The binder covers a mostly helical face of the target, bordered by a few loops. Basic side chains crowd this surface, a glutamate sits among them, and aromatic rings offer greasy patches to one side. The target is a Rap1a immunity protein domain-containing protein from Rhodocyclaceae, and the sequence shown may be one domain of it.

Target sequence: MHASRSLLPVTFCLVAGLATPGAHGAPTFKVLGFDDMSCQAWIASRDDSEQRTLYLAWMRGVLTGHNYARPAQQVSAISSGTLENFVNRYCSEKPKGDFGEAVLRLADQFSGRNAPITK

The binder is an antibody Fv, a heavy and a light variable domain. It began as follows.

Starting binder: VH: EVKLVESGPELKKPGETVKISCKASGFDFTEGSMNWVKQAPGKGLKWMGWILTDTGEPTYADDFKGRFAFSLETSASTAYLQINNLKNEDTATYFCARAYDPGFGLEYWGQGTTLTVSS VL: DIVMTQAPATLSVTPGDRVSLSCRASQSIDIDLYWYQQKSHESPRLLLKYASMLASGIPSRFSGSGSGSDFTLTINSVEPEDVGMYYCQNYWKGPYTFGGGTKLEIK

Numbering runs sequentially along each chain, so it doesn't follow antibody schemes. Binder residues are always called heavy or light; any residue without such a label belongs to the target. Structures and outcomes alike were computed by a model that predicts how the two proteins fit together, and no experiment has tested them.

In the starting model, the heavy chain sat around E93, K94, P95 and K96. Heavy E31 paired with K94, heavy W50 and L52 lay against E93, and heavy D54 met K96. The third heavy loop ran over the helices: heavy G103 hydrogen-bonded through its backbone to R89 and E93, and heavy F104 rested on F86, R105 and Q109. The light chain held R89 through light D32 and covered T82, N85 and F110.

### Design 1: heavy F104Q and light Y34D

Two mutations were made to the starting binder, heavy F104Q and light Y34D. According to the prediction, they made the binder worse at holding the target, so the starting binder remained the best design so far.

Heavy F104, in the third heavy loop, had lain against F86, R105 and Q109. Its glutamine replacement touched only Q109, with a hydrogen bond there and a backbone one to R89. Light Y34, which had made slight contact with R89, became an aspartate in a salt bridge with it. Elsewhere, heavy D54 lost K96. One possible reason for the decline is that glutamine can't replace the aromatic surface that had met F86, but the two mutations weren't separated.

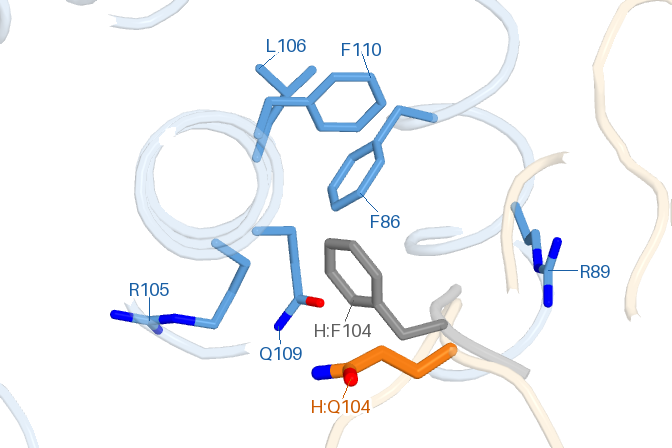
Heavy F104Q, with the old side chain in gray, the new one in orange and target residues F86, R89, R105, L106, Q109 and F110 in blue. In every panel, a dashed line is a polar contact in that particular model; the text counts only contacts that most of the models share.

### Design 2: light D32V and light M53I

Light D32V and light M53I were made together on the starting binder. Against the target, this form was predicted to perform on a par with the best design so far, which stayed in place.

Light D32, in the first light loop, had formed a salt bridge with R89; valine left only a slight contact with N85. Light M53 had rested on F110, and isoleucine, also greasy, did the same. Around R89, hydrogen bonds from heavy G103, light Y50 and light Y91 disappeared, while light W92 and light Y96 supplied new ones. Those replacements may have offset the lost charge pair.

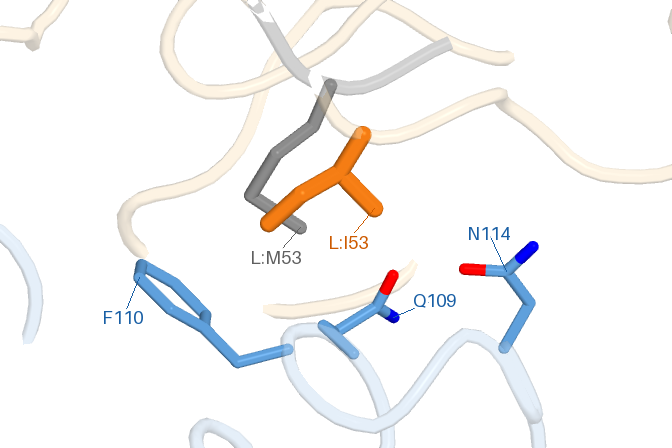
Light M53I, shown with target residues Q109, F110 and N114.

### Design 3: heavy P102W and light D30Q

The next change to the starting binder paired heavy P102W with light D30Q. The predicted outcome for binding was a large decline, and the best design so far was unchanged.

Heavy P102 had sat against Y90, E93 and K94, and light D30 had lightly touched G81, T82 and N85. With both mutations, the model settled on no reliable placement, so there are no new contacts to interpret. Tryptophan is far bulkier than proline and may not fit in that space, although light D30Q could have contributed.

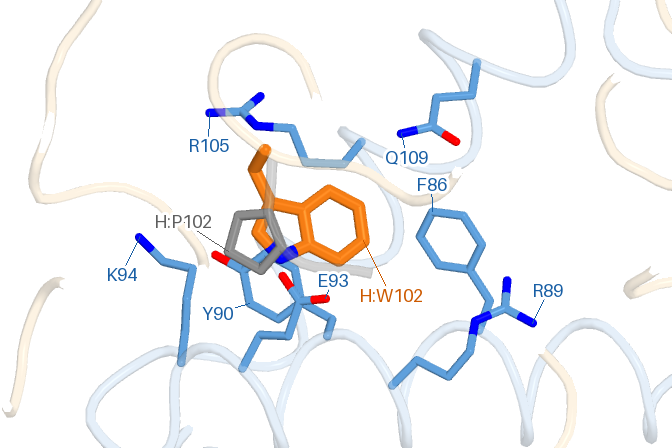
Heavy P102W, shown with target residues F86, R89, Y90, E93, K94, R105 and Q109.

### Design 4: heavy L52V

Heavy L52V was made alone on the starting binder. According to the prediction, it made the binder better at holding the target, and it was carried forward as the best design so far.

Heavy L52, in the second heavy loop, had touched E93 and P95. The shorter valine kept E93 and let go of P95. Nearby, heavy S33 gained a backbone hydrogen bond to E93, while light Y91 lost its hydrogen bond to the same residue. The smaller side chain may have let the neighboring loop sit closer to E93, though the contacts alone don't fully explain the gain.

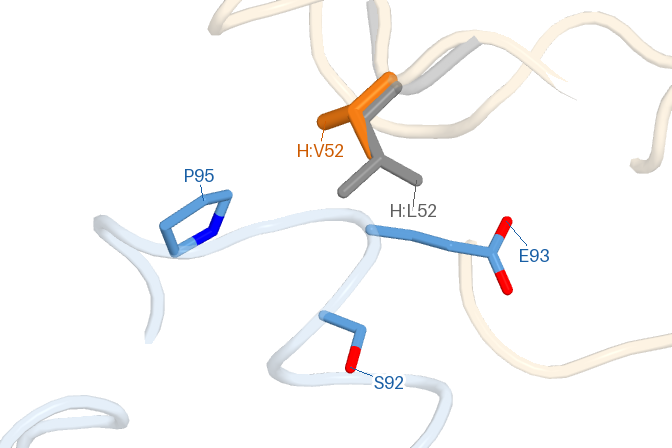
Heavy L52V, with the old binder laid onto the new pose, beside target residues S92, E93 and P95.

### Design 5: heavy G103Q

Heavy G103Q was added to the binder carrying heavy L52V. Against the target, this form was predicted to perform far worse than the best design so far, so it was dropped.

Heavy G103 had used its backbone to hydrogen-bond with R89 and E93. Glutamine made neither bond and only grazed R105. The backbone bond from heavy S33 to E93 also went, as did the contact between heavy D54 and K96; light Y50 gained F86. Glycine has no side chain, so the likeliest reason is that glutamine's bulk kept the loop from lying as close.

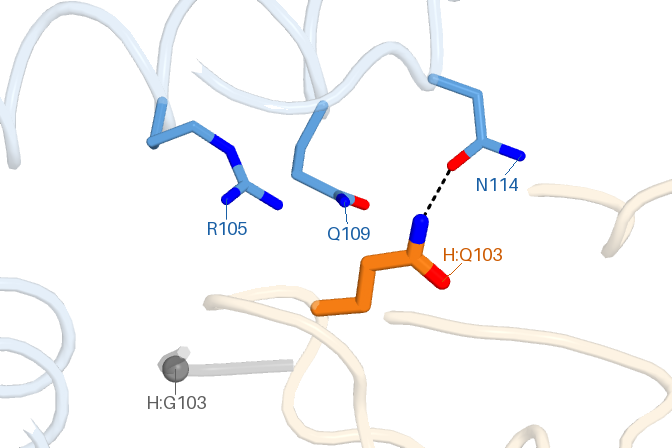
Heavy G103Q, with the old binder laid onto the new pose, beside target residues R105, Q109 and N114.

### Design 6: heavy D28S and heavy G32R

Two mutations in the first heavy loop, heavy D28S and heavy G32R, were made on the binder with heavy L52V. The predicted outcome for binding was a decline, and neither was kept.

Position 28 had no steady contact with the target before or after. Heavy G32 had shared a backbone-to-backbone hydrogen bond with E93; arginine formed a salt bridge with E93 instead. Yet heavy E31 and heavy P102 lost their contacts with K94, and heavy F104 lost R105. Arginine's size may have disturbed these neighbors at a cost greater than the new charge pair repaid.

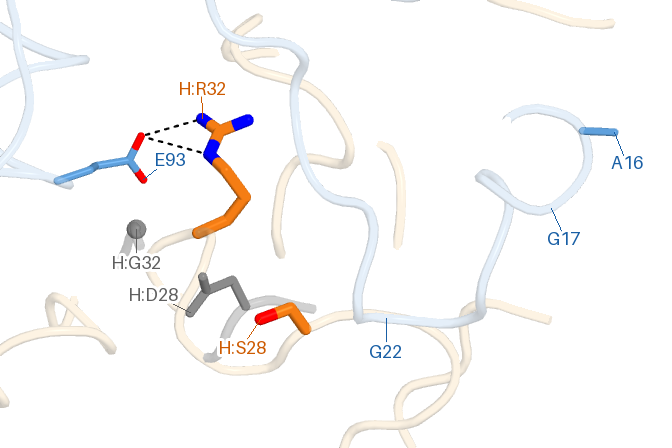
Heavy G32R and heavy D28S, shown with target residues A16, G17, G22 and E93.

### Design 7: heavy D54E and light Y91L

Heavy D54E and light Y91L were added to the binder with heavy L52V. According to the prediction, they made it better at holding the target, and both were carried forward in a new best design so far.

Heavy D54, in the second heavy loop, had contacted K96 and formed a salt bridge with it. Glutamate touched K94, P95 and K96, formed its salt bridge with K94, and made a side-chain hydrogen bond to the backbone of K96. Light Y91 had lain against R89; leucine lost that contact but kept the backbone hydrogen bond. Glutamate's extra length plausibly helped it reach more of this basic edge, though the pair wasn't tested apart.

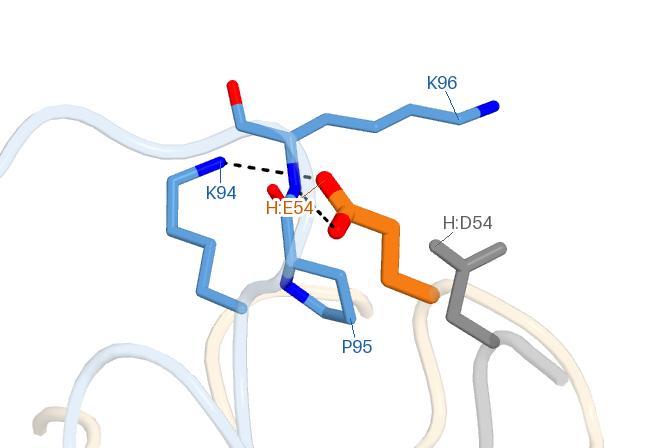
Heavy D54E, shown with target residues K94, P95 and K96.

### Design 8: heavy G32S

Heavy G32S was made alone on the binder carrying heavy L52V, heavy D54E and light Y91L. Against the target, this form was predicted to perform on a par with the best design so far, which stayed as it was.

Both glycine and serine touched E93 only slightly. Heavy V52 gained P95 and heavy P102 gained E93, with no visible benefit overall. Serine is small, which may be why it was tolerated.

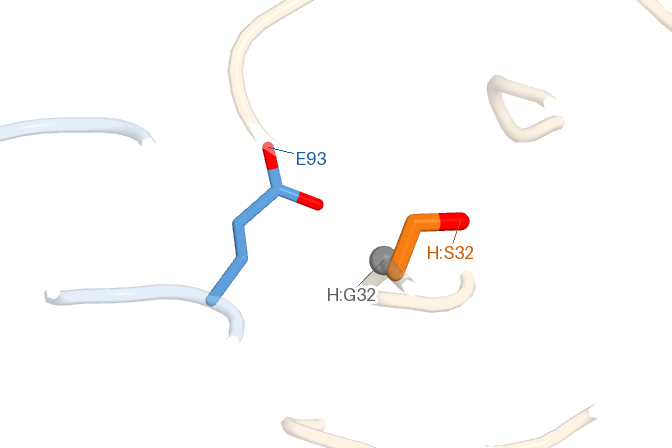
Heavy G32S, shown with target residue E93.

### Design 9: heavy D101G and light I31L

Heavy D101G and light I31L were made together on the best design so far. The predicted outcome for binding was a decline, so neither was carried forward.

Heavy D101, in the third heavy loop, had rested on R105, and glycine made no steady contact. Light I31 had covered T82; leucine did too, and added a backbone hydrogen bond. Heavy V2 gained P116, but heavy E54 lost its salt bridge with K94. Glycine has no side chain with which to meet R105, a plausible part of the cost, though light I31L can't be excluded.

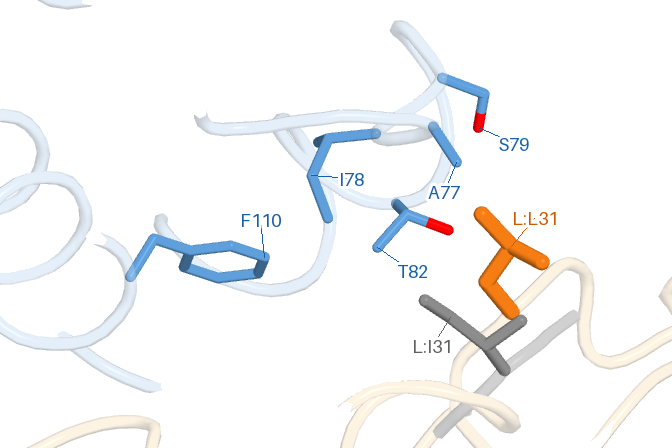
Light I31L, shown with target residues A77, I78, S79, T82 and F110.

### Design 10: heavy G103Q

Heavy G103Q was tried again, now on the binder that also carried heavy D54E and light Y91L. According to the prediction, it made the binder far worse at holding the target, and it was rejected.

The backbone hydrogen bonds to R89 and E93 gave way to slight contacts, and the whole binder shifted. Heavy E31 and heavy E54 lost their contacts with K94, and heavy S33 lost its backbone bond to E93. New contacts from light I31 to F110 and light Y50 to F86, and a light L91 backbone bond to N85, didn't make up for this. As before, glutamine's bulk is the likely problem.

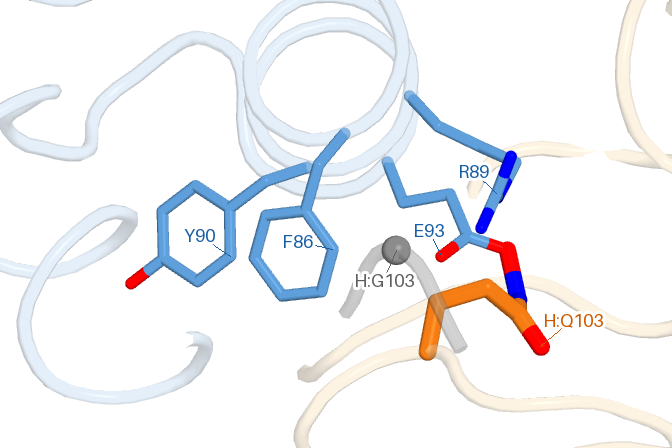
Heavy G103Q, shown with target residues F86, R89, Y90 and E93.

### Design 11: heavy G32S and light Y96V

Heavy G32S returned, this time with light Y96V, on the best design so far. Against the target, the pair was predicted to perform on a par with that design, which was retained.

Heavy S32 again touched E93 only slightly. Light Y96, in the third light loop, had rested on R89, whereas valine made no steady contact. Heavy S33 lost its side-chain hydrogen bond to E93, while heavy W50 gained S92, heavy V52 gained P95 and heavy P102 gained E93. These small gains may have balanced the losses.

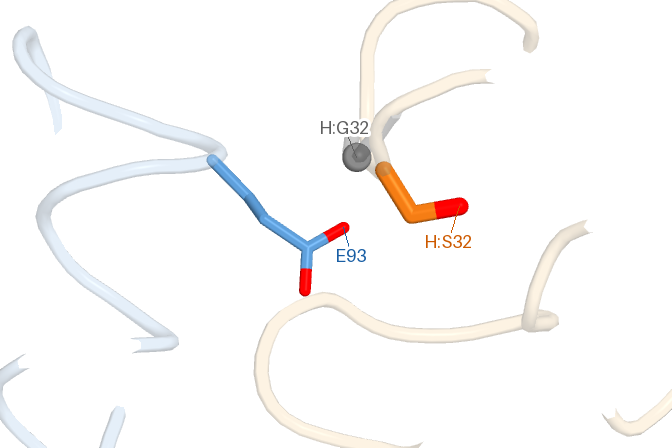
Heavy G32S, shown with target residue E93.

### Design 12: heavy E31D

Heavy E31D was made alone on the best design so far. The predicted outcome for binding was no change, and the best design so far stood.

In the first heavy loop, glutamate and aspartate both lay against K94 and formed a salt bridge with it. Both carry a negative charge, which is probably what matters beside a lysine.

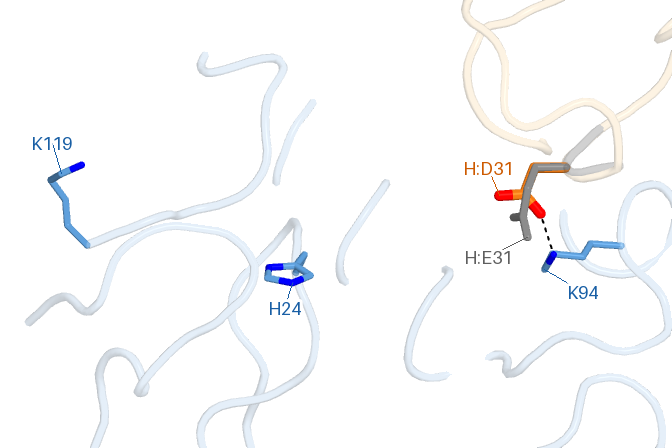
Heavy E31D, shown with target residues H24, K94 and K119.

### Design 13: heavy G103S

Heavy G103S put a much smaller side chain than glutamine at this position. According to the prediction, it made the binder worse at holding the target, so glycine stayed.

Serine kept both backbone hydrogen bonds, to R89 and E93. Its side chain added hydrogen bonds to R89 and to the backbone of F86, and it touched F86, R89 and Y90. Farther away, however, heavy E54 lost its salt bridge with K94, heavy T55 lost P95 and heavy P102 lost K94. Those losses may account for the decline, but the contacts don't settle it.

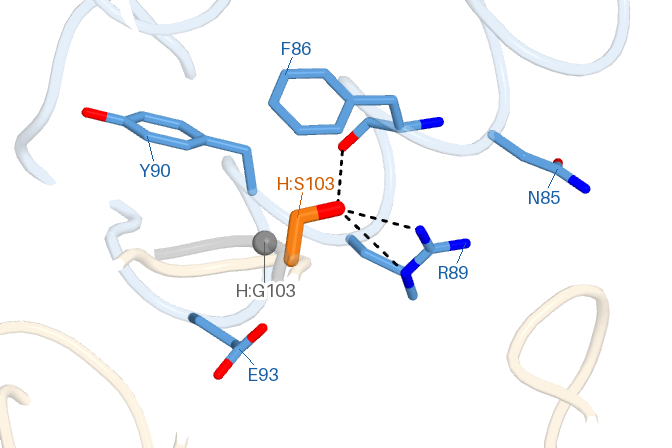
Heavy G103S, shown with target residues N85, F86, R89, Y90 and E93.

### Design 14: heavy S33G and heavy D101N

Heavy S33G and heavy D101N were made together on the best design so far. Against the target, this form was predicted to perform on a par with that design, which wasn't replaced.

Heavy S33 had held E93 through both backbone and side chain; glycine kept only the backbone hydrogen bond. Heavy N101 still rested on R105, as the aspartate had. Asparagine is similar in size but uncharged, so contact may matter more here than charge.

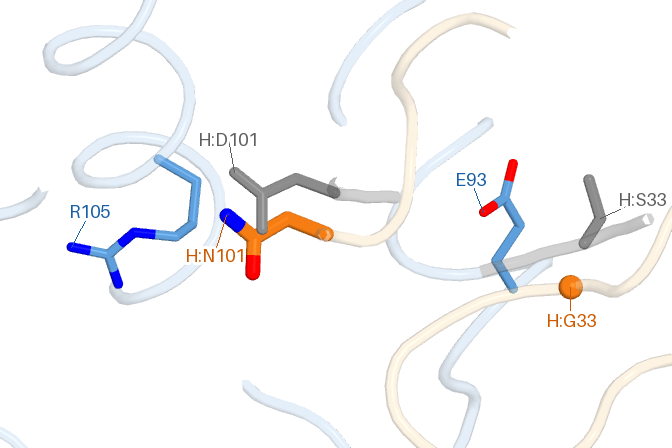
Heavy S33G and heavy D101N, shown with target residues E93 and R105.

### The best design overall

The best design overall was the binder carrying heavy L52V, heavy D54E and light Y91L, predicted to hold the target far better than the starting binder.

Final binder: VH: EVKLVESGPELKKPGETVKISCKASGFDFTEGSMNWVKQAPGKGLKWMGWIVTETGEPTYADDFKGRFAFSLETSASTAYLQINNLKNEDTATYFCARAYDPGFGLEYWGQGTTLTVSS VL: DIVMTQAPATLSVTPGDRVSLSCRASQSIDIDLYWYQQKSHESPRLLLKYASMLASGIPSRFSGSGSGSDFTLTINSVEPEDVGMYYCQNLWKGPYTFGGGTKLEIK

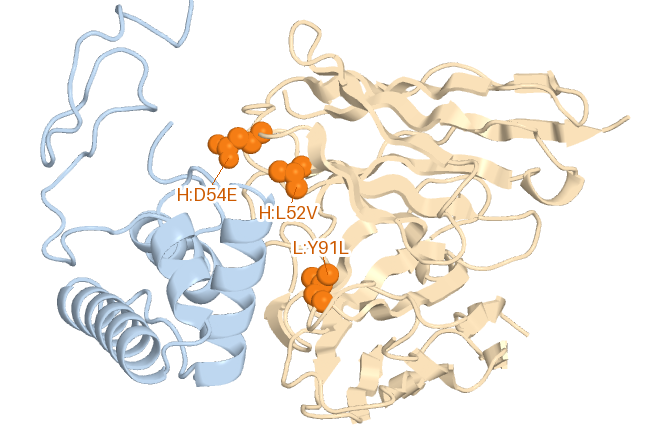
The whole final complex, with the target in pale blue, the binder in pale orange and the side chains that differ from the start as orange spheres.

### What this target wants from a binder

The predictions favor a heavy chain that brings negative charge to the basic edge at K94 and K96. At heavy 31, either acid served equally well. At heavy 54, glutamate made broader contact than aspartate, though its benefit was seen only together with light Y91L. Between them, heavy 52 favored valine over leucine, a result from a single mutation.

The clearest warning concerns heavy 103, where glycine's backbone meets R89 and E93. Glutamine was far worse twice and serine worse once, each tested alone, so side chains are best avoided there.

The rest of that loop calls for more caution. An aromatic residue at heavy 104 suits F86, and a compact proline at heavy 102 suits its tight surroundings, but the replacements at both were tested alongside other mutations. Heavy 101 seems to want a side chain that reaches R105, charged or not. Heavy 32 accepts glycine or serine, while arginine there came with a decline in a paired test.

The light chain looks more forgiving. A greasy residue at light 53 covers F110, and neither the charge at light 32 nor the ring at light 96 appeared essential in the pairs tested.